# Varying a minibinder against a TIGR02301 family protein

The binder covers a mostly helical surface of a TIGR02301 family protein from a Hyphomicrobiales bacterium, where nonpolar side chains lie among charged ones. Every structure and binding effect here is a prediction from computer models of the interface, not a measurement.

Target: MKVRSLWLASLLLGAALSLPATVSSAQLVEKSYGDRLLRLAEILGAIHHLRDICGANEGQLWREKMLEMLEAEAPPGQFRARLIAAFNNGFRGYRRTYSSCTASAKTAENRFLTEGSELATGLTDTLAASLAEAEDEGGSSAQ

Starting binder: QEDDKKNPKSREEVKELAEEAAEKAKTPEGRKEFLKKAKKMPREMKLGIFLPLLLKNIGDEKAYELGKEILAQ

A model of the two together, with the target as the first chain:
Amino acid sequence: MKVRSLWLASLLLGAALSLPATVSSAQLVEKSYGDRLLRLAEILGAIHHLRDICGANEGQLWREKMLEMLEAEAPPGQFRARLIAAFNNGFRGYRRTYSSCTASAKTAENRFLTEGSELATGLTDTLAASLAEAEDEGGSSAQ
Amino acid sequence: QEDDKKNPKSREEVKELAEEAAEKAKTPEGRKEFLKKAKKMPREMKLGIFLPLLLKNIGDEKAYELGKEILAQ
């Protein structure tokens, strides 16, 4: 009479290895560069305003610098729009806070120049490191 | 031998190039000399030189103009 003990086939197959949690590292590096670039664009806009109110007589120099940075970075369309918006936010946002060439406006200009220079150096460091890694990978895999 | 040419581009090296660019920009001969040197550089290095020049010489457009020409090559 019936033996039905053959049903102990364990179906515990973990087929859900399609979730690579590894994506975060690459995106973290890209966001860090992109976030620094957005801040640099904002700083260029703030400097454009602050130098204008303090009589630097530079015309559209800082807008031109922003456009040259966009050409150099060649960002995709949506990110390009974000960079332009960041510049305009820097220009308009600091107009409300700094409407005349006060001591505090000059202090803010110097702080933005310092922060912008540090950001530019950090972006350069990232680009240099990326170039060095590419050269290493292109080199020999001698054993 | 060949490995010496593979040395990684240090952050110091790119920063030194940006400082050299700003100095060479002061004269037409220096500008032309640096442009010749930069023509062979990878795009990432040209960009790394350009970005500091945006802010390095506020009120002195010569360095910024050289940075633009470096990128245009």
């Amino acid at each position: 009479m019936k033996v039905r003990s053959l049903w102990l086939a364990s179906l515990l197959l973990g087929a859900a290895l399609s979730l690579p949690a590894t994506v975060s590292s690459a995106q973290l590096v890209e966001k860090s560069y992109g976030d620094r670039l957005l801040r640099l664009a904002e700083i260029l806009g703030a400097i454009h305003h602050l130098r204008d109110i303090c009589g630097a007589n530079e015309g559209q120099l800082w807008r031109e610098k922003m456009l040259e940075m966009l050409e150099a970075e060649a960002p995709p369309g949506q990110f390009r729009a974000r960079l332009i918006a960041a510049f305009n936010n820097g220009f308009r946002g600091y107009r409300r806070t700094y409407s005349s060439c006060t001591a505090s406006a000059k202090t803010a200009e110097n702080r933005f120049l310092t922060e912008g220079s540090e950001l530019a150096t950090g972006l350069t460091d990232t680009l240099a490191a990326s170039l060095a890694e590419a050269e290493d990978e292109g080199g020999s895999s001698a054993q | 031998q060949e490995d010496d040419k593979k040395n990684p581009k240090s952050r110091e090296e790119v920063k030194e190039l940006a400082e050299e660019a700003a100095e060479k920009a002061k004269t037409p001969e220096g500008r032309k000399e640096f442009l010749k040197k930069a023509k062979k550089m990878p795009r990432e290095m040209k960009l790394g030189i350009f970005l500091p020049l945006l802010l390095k010489n506020i009120g002195d457009e010569k360095a910024y103009e050289l940075g633009k020409e470096i990128l245009a090559q």

The binder's third helix runs along target Trp62, Met69 and Leu123. Its first helix reaches target Thr121 and Asp125, and its fourth meets target Lys65 and Glu68. Each design is compared with the baseline, the best design so far.

## 1. R11K and Y64R

Predicted affinity falls sharply with R11K and Y64R. In the baseline, binder Arg11 rests against target Asp125, and binder Tyr64 against target Leu61, Lys65 and Glu68. The variant has no reliable pose, so its contacts cannot explain the loss.

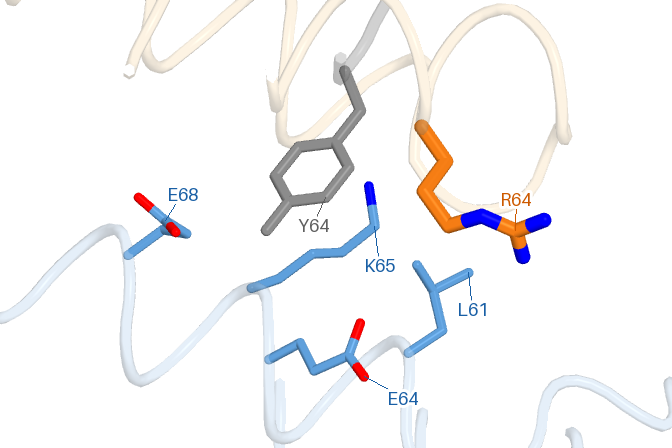
Y64R laid onto the baseline pose near target Leu61, Lys65 and Glu68, with the old side chain gray, the new one orange and target residues blue. Here and below, any dashes link polar atoms that lie close in one sampled model; only those that persist from model to model count as bonds in the text.

## 2. K9R and K68R

K9R with K68R scores far below the baseline. Binder Lys9 only grazed target Glu135, while binder Lys68 lay against target Glu68. Both replacements preserve charge, yet the model cannot place the binder confidently, and the cause is unclear.

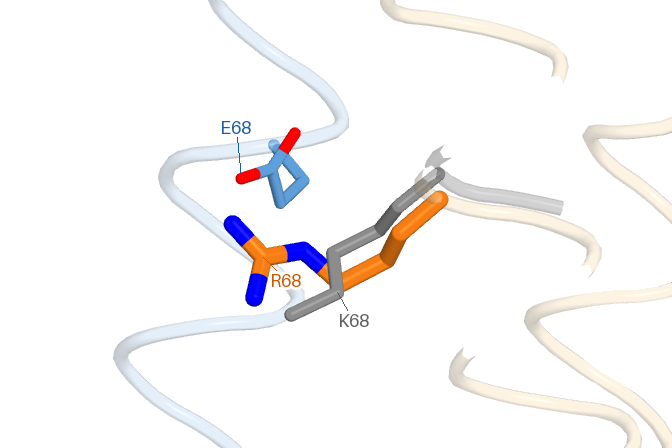
K68R overlaid on the baseline pose beside target Glu68.

## 3. I58P

I58P is predicted to be strongly beneficial and becomes the baseline. In the loop after helix 3, isoleucine touched target Arg51, Trp62 and Leu113; proline keeps only Leu113. However, binder Phe50 gains target Met69, and binder Leu51 gains target Ala120. Proline restricts the backbone, which may seat the preceding helix better.

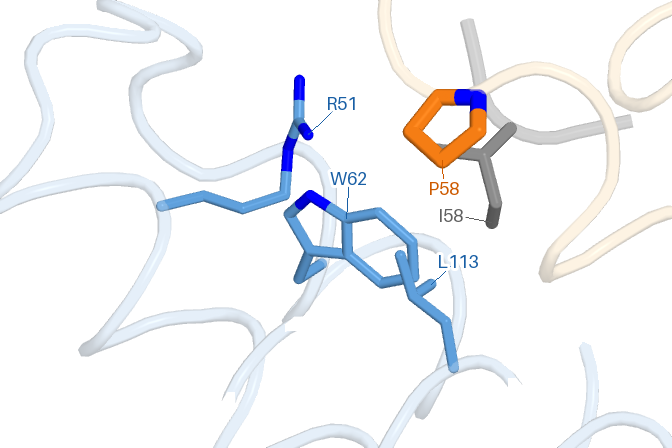
I58P with target Arg51, Trp62 and Leu113.

## 4. K5R and L71I

With K5R and L71I, predicted affinity drops steeply. Binder position 5 has no steady contact either way. In helix 4, Ile71 meets target Glu68 and Ala72, where leucine only brushed Ala72. But the binder shifts, losing the backbone hydrogen bond from its Leu54 to target Lys65 and bringing its Arg11 near the like-charged target Arg36.

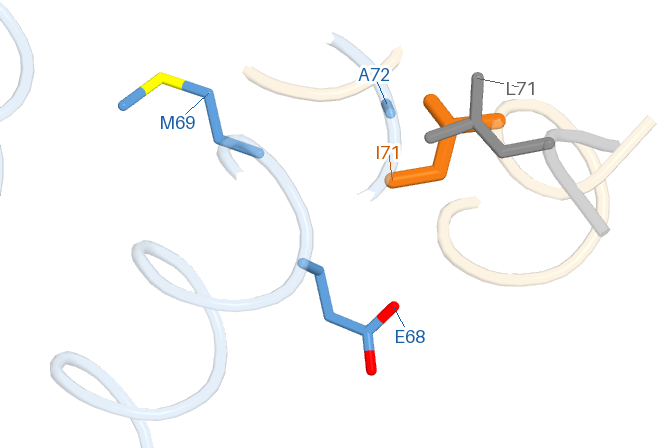
L71I with target Glu68, Met69 and Ala72.

## 5. K5Y and L51M

The K5Y and L51M design scores well below the baseline. Binder Tyr5 gains only a glancing contact with target Leu127. In helix 3, Met51 keeps target Ala120 but trades Met69 and Leu123 for Leu44. The pose moves and the hydrogen bond to target Lys65 disappears, so flexible methionine may position the helix less well.

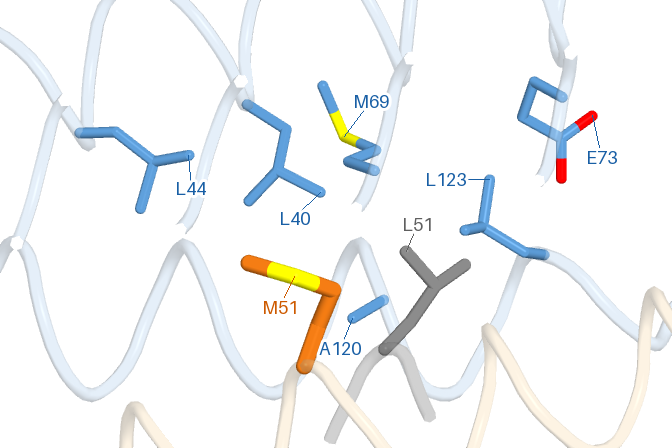
L51M among target Leu44, Met69, Ala120 and Leu123.

## 6. L47D and L54I

L47D plus L54I is predicted to be highly deleterious, leaving no dependable pose. Binder Leu47 lay against target Glu73, which could repel aspartate. Binder Leu54 contacted target Lys65 and Met69, and isoleucine, branched near the backbone, may fit there poorly.

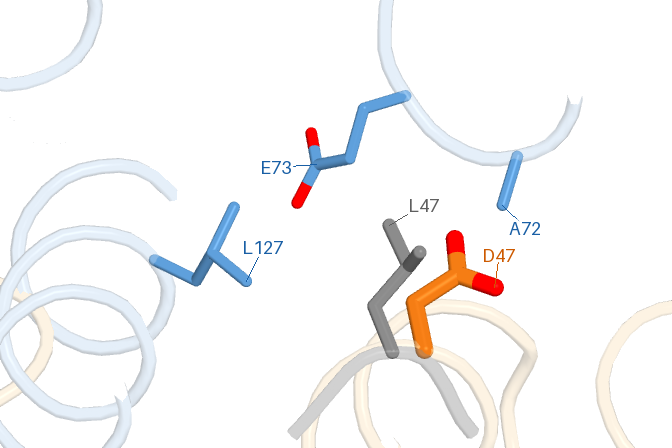
L47D superimposed on the baseline pose near target Ala72, Glu73 and Leu127.

## 7. G48Q and L55F

Predicted affinity rises with G48Q and L55F, both in helix 3, and the pair is carried forward. Where glycine scarcely reached target Thr124, Gln48 hydrogen-bonds to its backbone. Phe55 retains leucine's contacts with target Trp62 and Gly116, loses Leu113, and adds Leu40, Leu44, Ile47, Ser117 and Ala120. The ring appears to suit this largely nonpolar pocket, but either replacement could supply the gain.

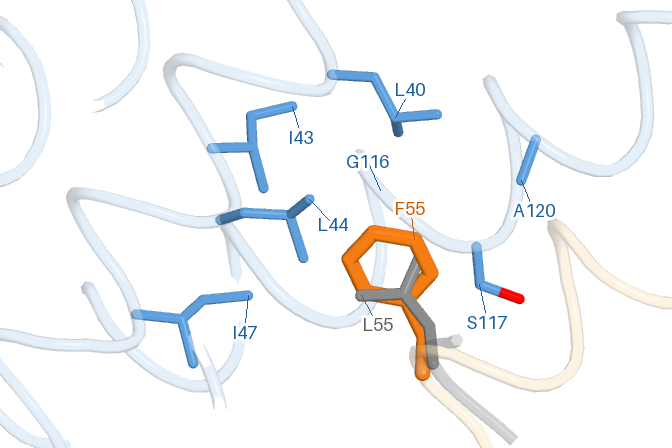
L55F with target Leu40, Leu44, Ile47 and Ala120.

## 8. L54A and K56R

L54A and K56R together score far below the baseline. Binder Ala54 keeps the backbone hydrogen bond to target Lys65 but loses leucine's packing against it. Binder Arg56 gives up a faint contact with target Ser117. Binder Phe55 also loses target Ile47 and Gly116, suggesting a looser fit.

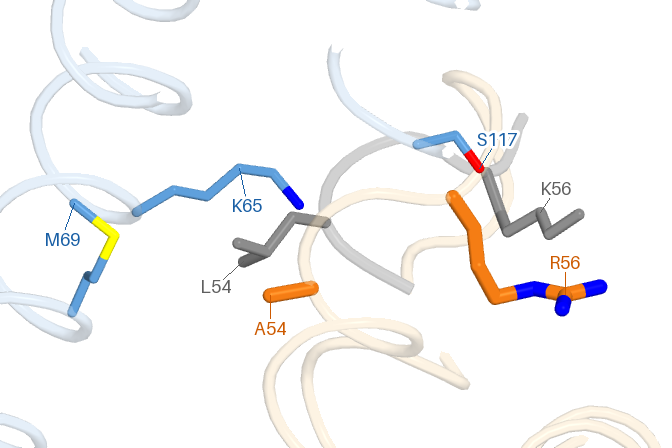
L54A and K56R near target Lys65, Met69 and Ser117.

## 9. Y64Q

On its own, Y64Q makes predicted affinity fall sharply, and no convincing pose emerges. The binder's tyrosine lay across target Leu61, Glu64, Lys65 and Glu68. This baseline seems to depend on the broad surface of that ring.

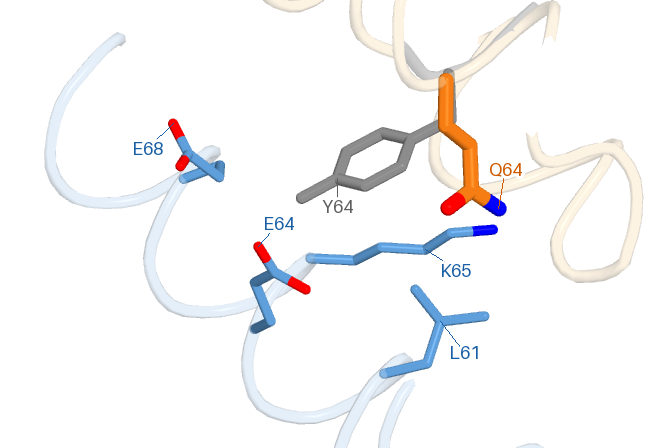
Y64Q placed on the baseline pose by target Leu61, Glu64, Lys65 and Glu68.

## 10. P52W and P58S

The pair P52W and P58S is predicted to be very deleterious. Binder Pro52 sat against target Ala120 and Thr121, which bulky tryptophan only skims. Binder Ser58 contacts target Trp62 instead of Leu113, and binder Phe55 loses target Trp62 and Ala120. Added bulk or a more flexible loop could each unsettle helix 3.

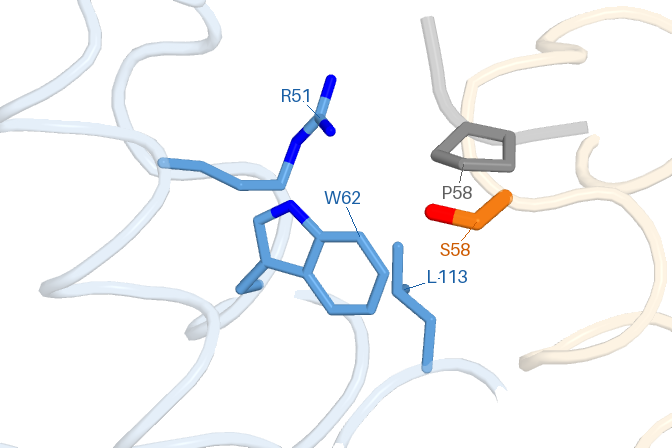
P58S with target Arg51, Trp62 and Leu113.

## 11. K15T and Y64N

A large fall in predicted affinity follows K15T and Y64N. In helix 1, the shorter Thr15 hardly reaches target Thr121, which lysine lay against. Binder Asn64 exchanges tyrosine's packing for a backbone hydrogen bond to target Lys65. The binder shifts, and its Leu51 loses target Leu123.

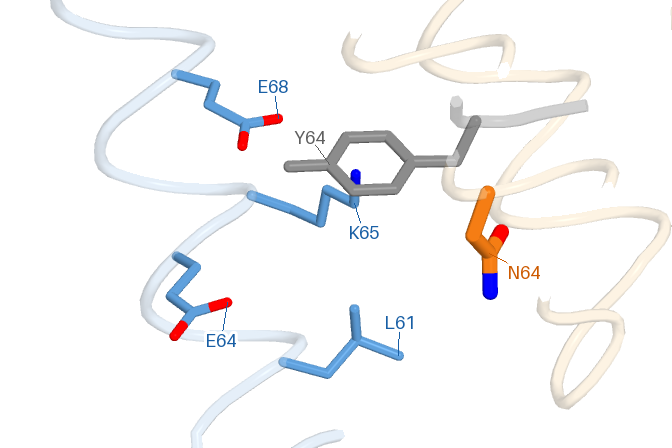
Y64N with target Leu61, Lys65 and Glu68.

## 12. K15M and Y64P

K15M with Y64P also scores far below the baseline. Binder Met15 preserves the contact with target Thr121, but binder Pro64 only grazes target Lys65 and Glu68. Salt bridges from binder Glu61 to target Lys65 and from binder Lys68 to target Glu64 vanish, perhaps because proline distorts helix 4.

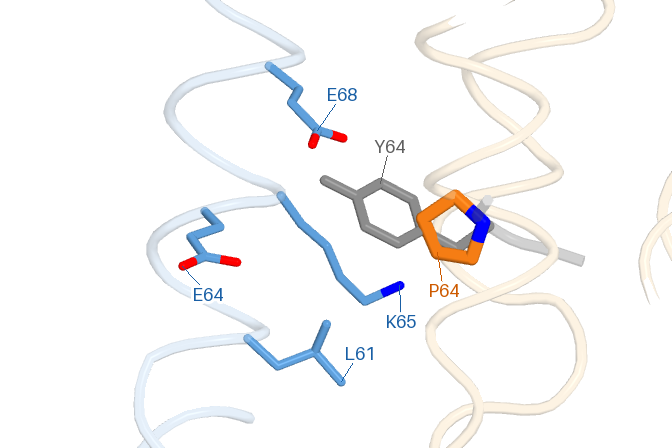
Y64P with target Glu64, Lys65 and Glu68.

## 13. F55E

F55E is predicted to be severely deleterious, and the binder finds no trustworthy pose. Its phenylalanine occupied the pocket lined by target Leu40, Leu44, Ile47 and Trp62. Burying a charged carboxylate there would probably be costly.

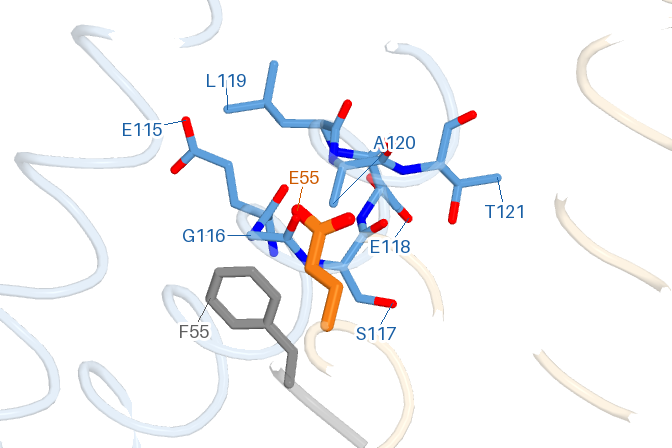
F55E laid onto the baseline pose near target Gly116, Ser117 and Ala120.

## 14. L51F and L54Y

Predicted affinity plunges with L51F and L54Y. Binder Leu51 contacted target Met69 and Leu123, and binder Leu54 contacted target Lys65. The aromatic rings may crowd these sites, though the variant's pose is too uncertain to tell.

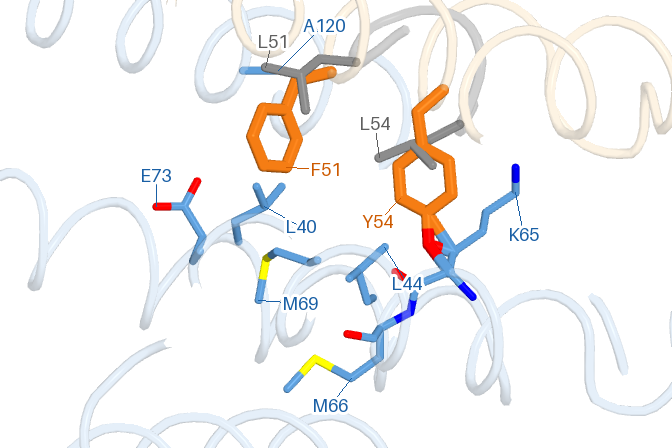
L51F and L54Y near target Leu44, Lys65 and Met69.

## 15. S10Q and F55L

S10Q with F55L is predicted to be roughly neutral, so the baseline stays. Binder position 10 just brushes target Thr124 either way. Binder Leu55 keeps only target Trp62 and Gly116, while binder Leu54 regains target Met69 and binder Asp4 forms a salt bridge with target Arg36. The pocket therefore seems to accept leucine as well as phenylalanine.

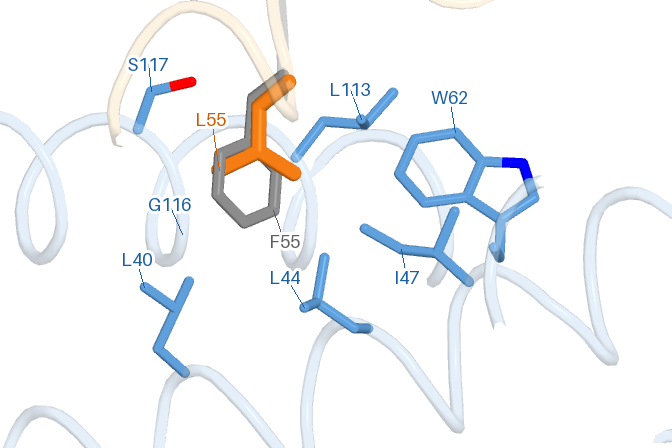
F55L with target Leu40, Leu44, Trp62 and Gly116.

## 16. P52L and Y64Q

Combining P52L and Y64Q scores above the baseline and replaces it. Binder Leu52 touches target Ser117 and Ala120, where proline touched Ala120 and Thr121. Binder Gln64 trades tyrosine's packing for a backbone hydrogen bond to target Lys65. The pose shifts, with binder Leu47 taking over target Met69 and Leu123 from binder Leu51.

Since Y64Q alone was strongly deleterious in the model, P52L makes the difference. Removing proline from helix 3 may allow a fit that no longer needs the tyrosine.

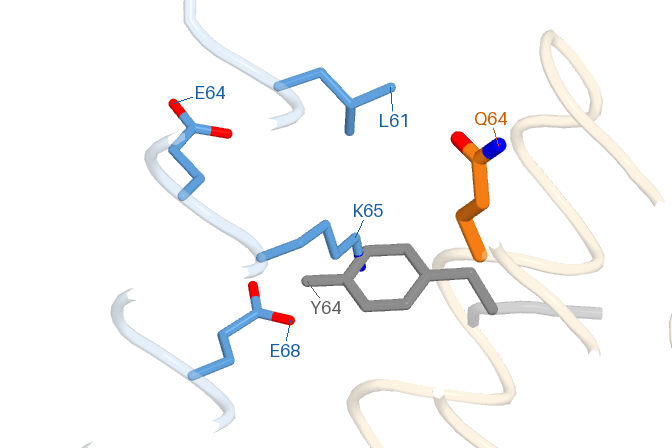
Y64Q with target Leu61, Glu64, Lys65 and Glu68.

## 17. L52M and Q64N

Predicted affinity holds about steady with L52M and Q64N, and neither is kept. Binder Met52 still contacts target Ser117 and Ala120, and binder Asn64 retains the backbone hydrogen bond to target Lys65. Similar side chains appear to do the same jobs.

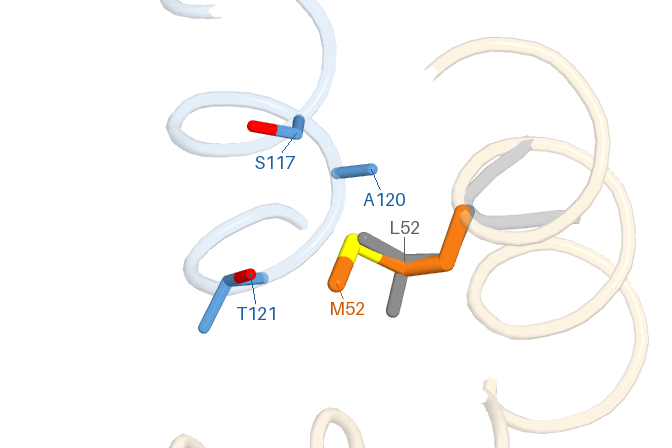
L52M beside target Ser117, Ala120 and Thr121.

## 18. L47R and F55Y

L47R with F55Y scores far below the baseline and yields no credible pose. Binder Leu47 lay against target Met69, Glu73 and Leu123, and binder Phe55 filled the nonpolar pocket. A charge at the first site or a hydroxyl at the second could be hard to bury.

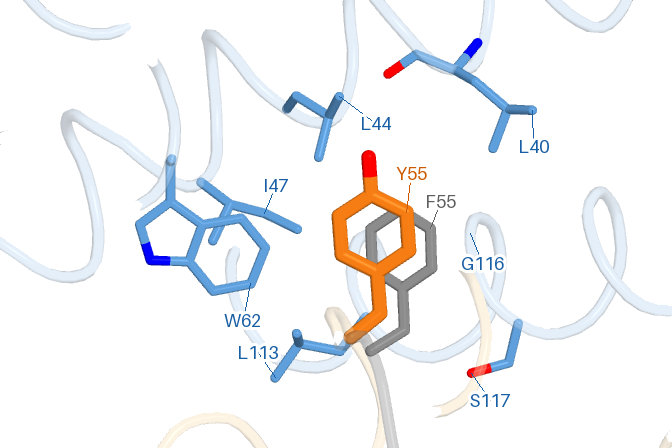
F55Y overlaid on the baseline pose among target Leu40, Leu44, Ile47 and Trp62.

## 19. F50K and P58G

F50K and P58G are together predicted to be strongly deleterious. Binder Phe50 rested on target Lys65 and Glu68; lysine forms a salt bridge with Glu68 but brings its charge near Lys65. Binder Gly58 loses proline's contact with target Leu113 and probably loosens the loop.

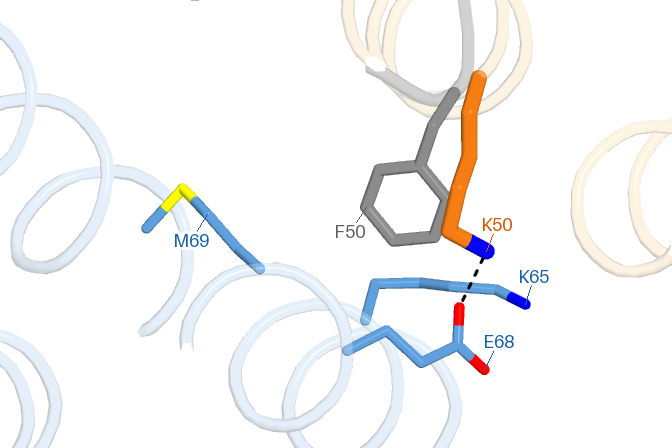
F50K with target Lys65, Glu68 and Met69.

## What this target wants

The best design is number 16, which carries G48Q, P52L, L55F, I58P and Y64Q. It scores far above the start and has a confidently modelled interface.

Final binder: QEDDKKNPKSREEVKELAEEAAEKAKTPEGRKEFLKKAKKMPREMKLQIFLLLLFKNPGDEKAQELGKEILAQ

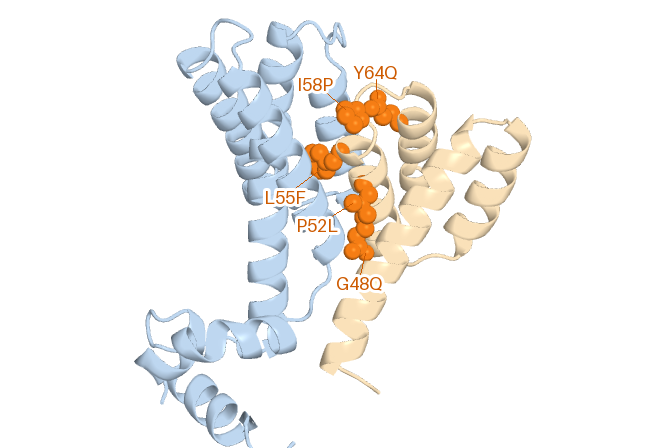
The final complex, with the target pale blue, the binder pale orange and the changed side chains as orange spheres.

The predictions favor a largely nonpolar face on binder helix 3: leucine at 47, 51 and 54, phenylalanine at 50, and leucine or methionine at 52. Binder position 55 suits phenylalanine or leucine, facing the pocket around target Trp62. Proline at binder position 58 is the clearest individual gain.

Polar contacts border this core in the final model. Binder Gln48 hydrogen-bonds to the backbone of target Ala120 and Thr121, while binder Arg11 and Lys68 pair with target Asp125 and Glu68, respectively. Binder position 64 prefers tyrosine while Pro52 remains, but accepts glutamine or asparagine in the designs with leucine or methionine at 52.

Above all, the predictions argue against glutamate at binder position 55. More tentatively, since these replacements came in pairs, they disfavor charge at 47 or 50, aromatic rings at 51, 52 or 54, alanine at 54, and serine or glycine at 58.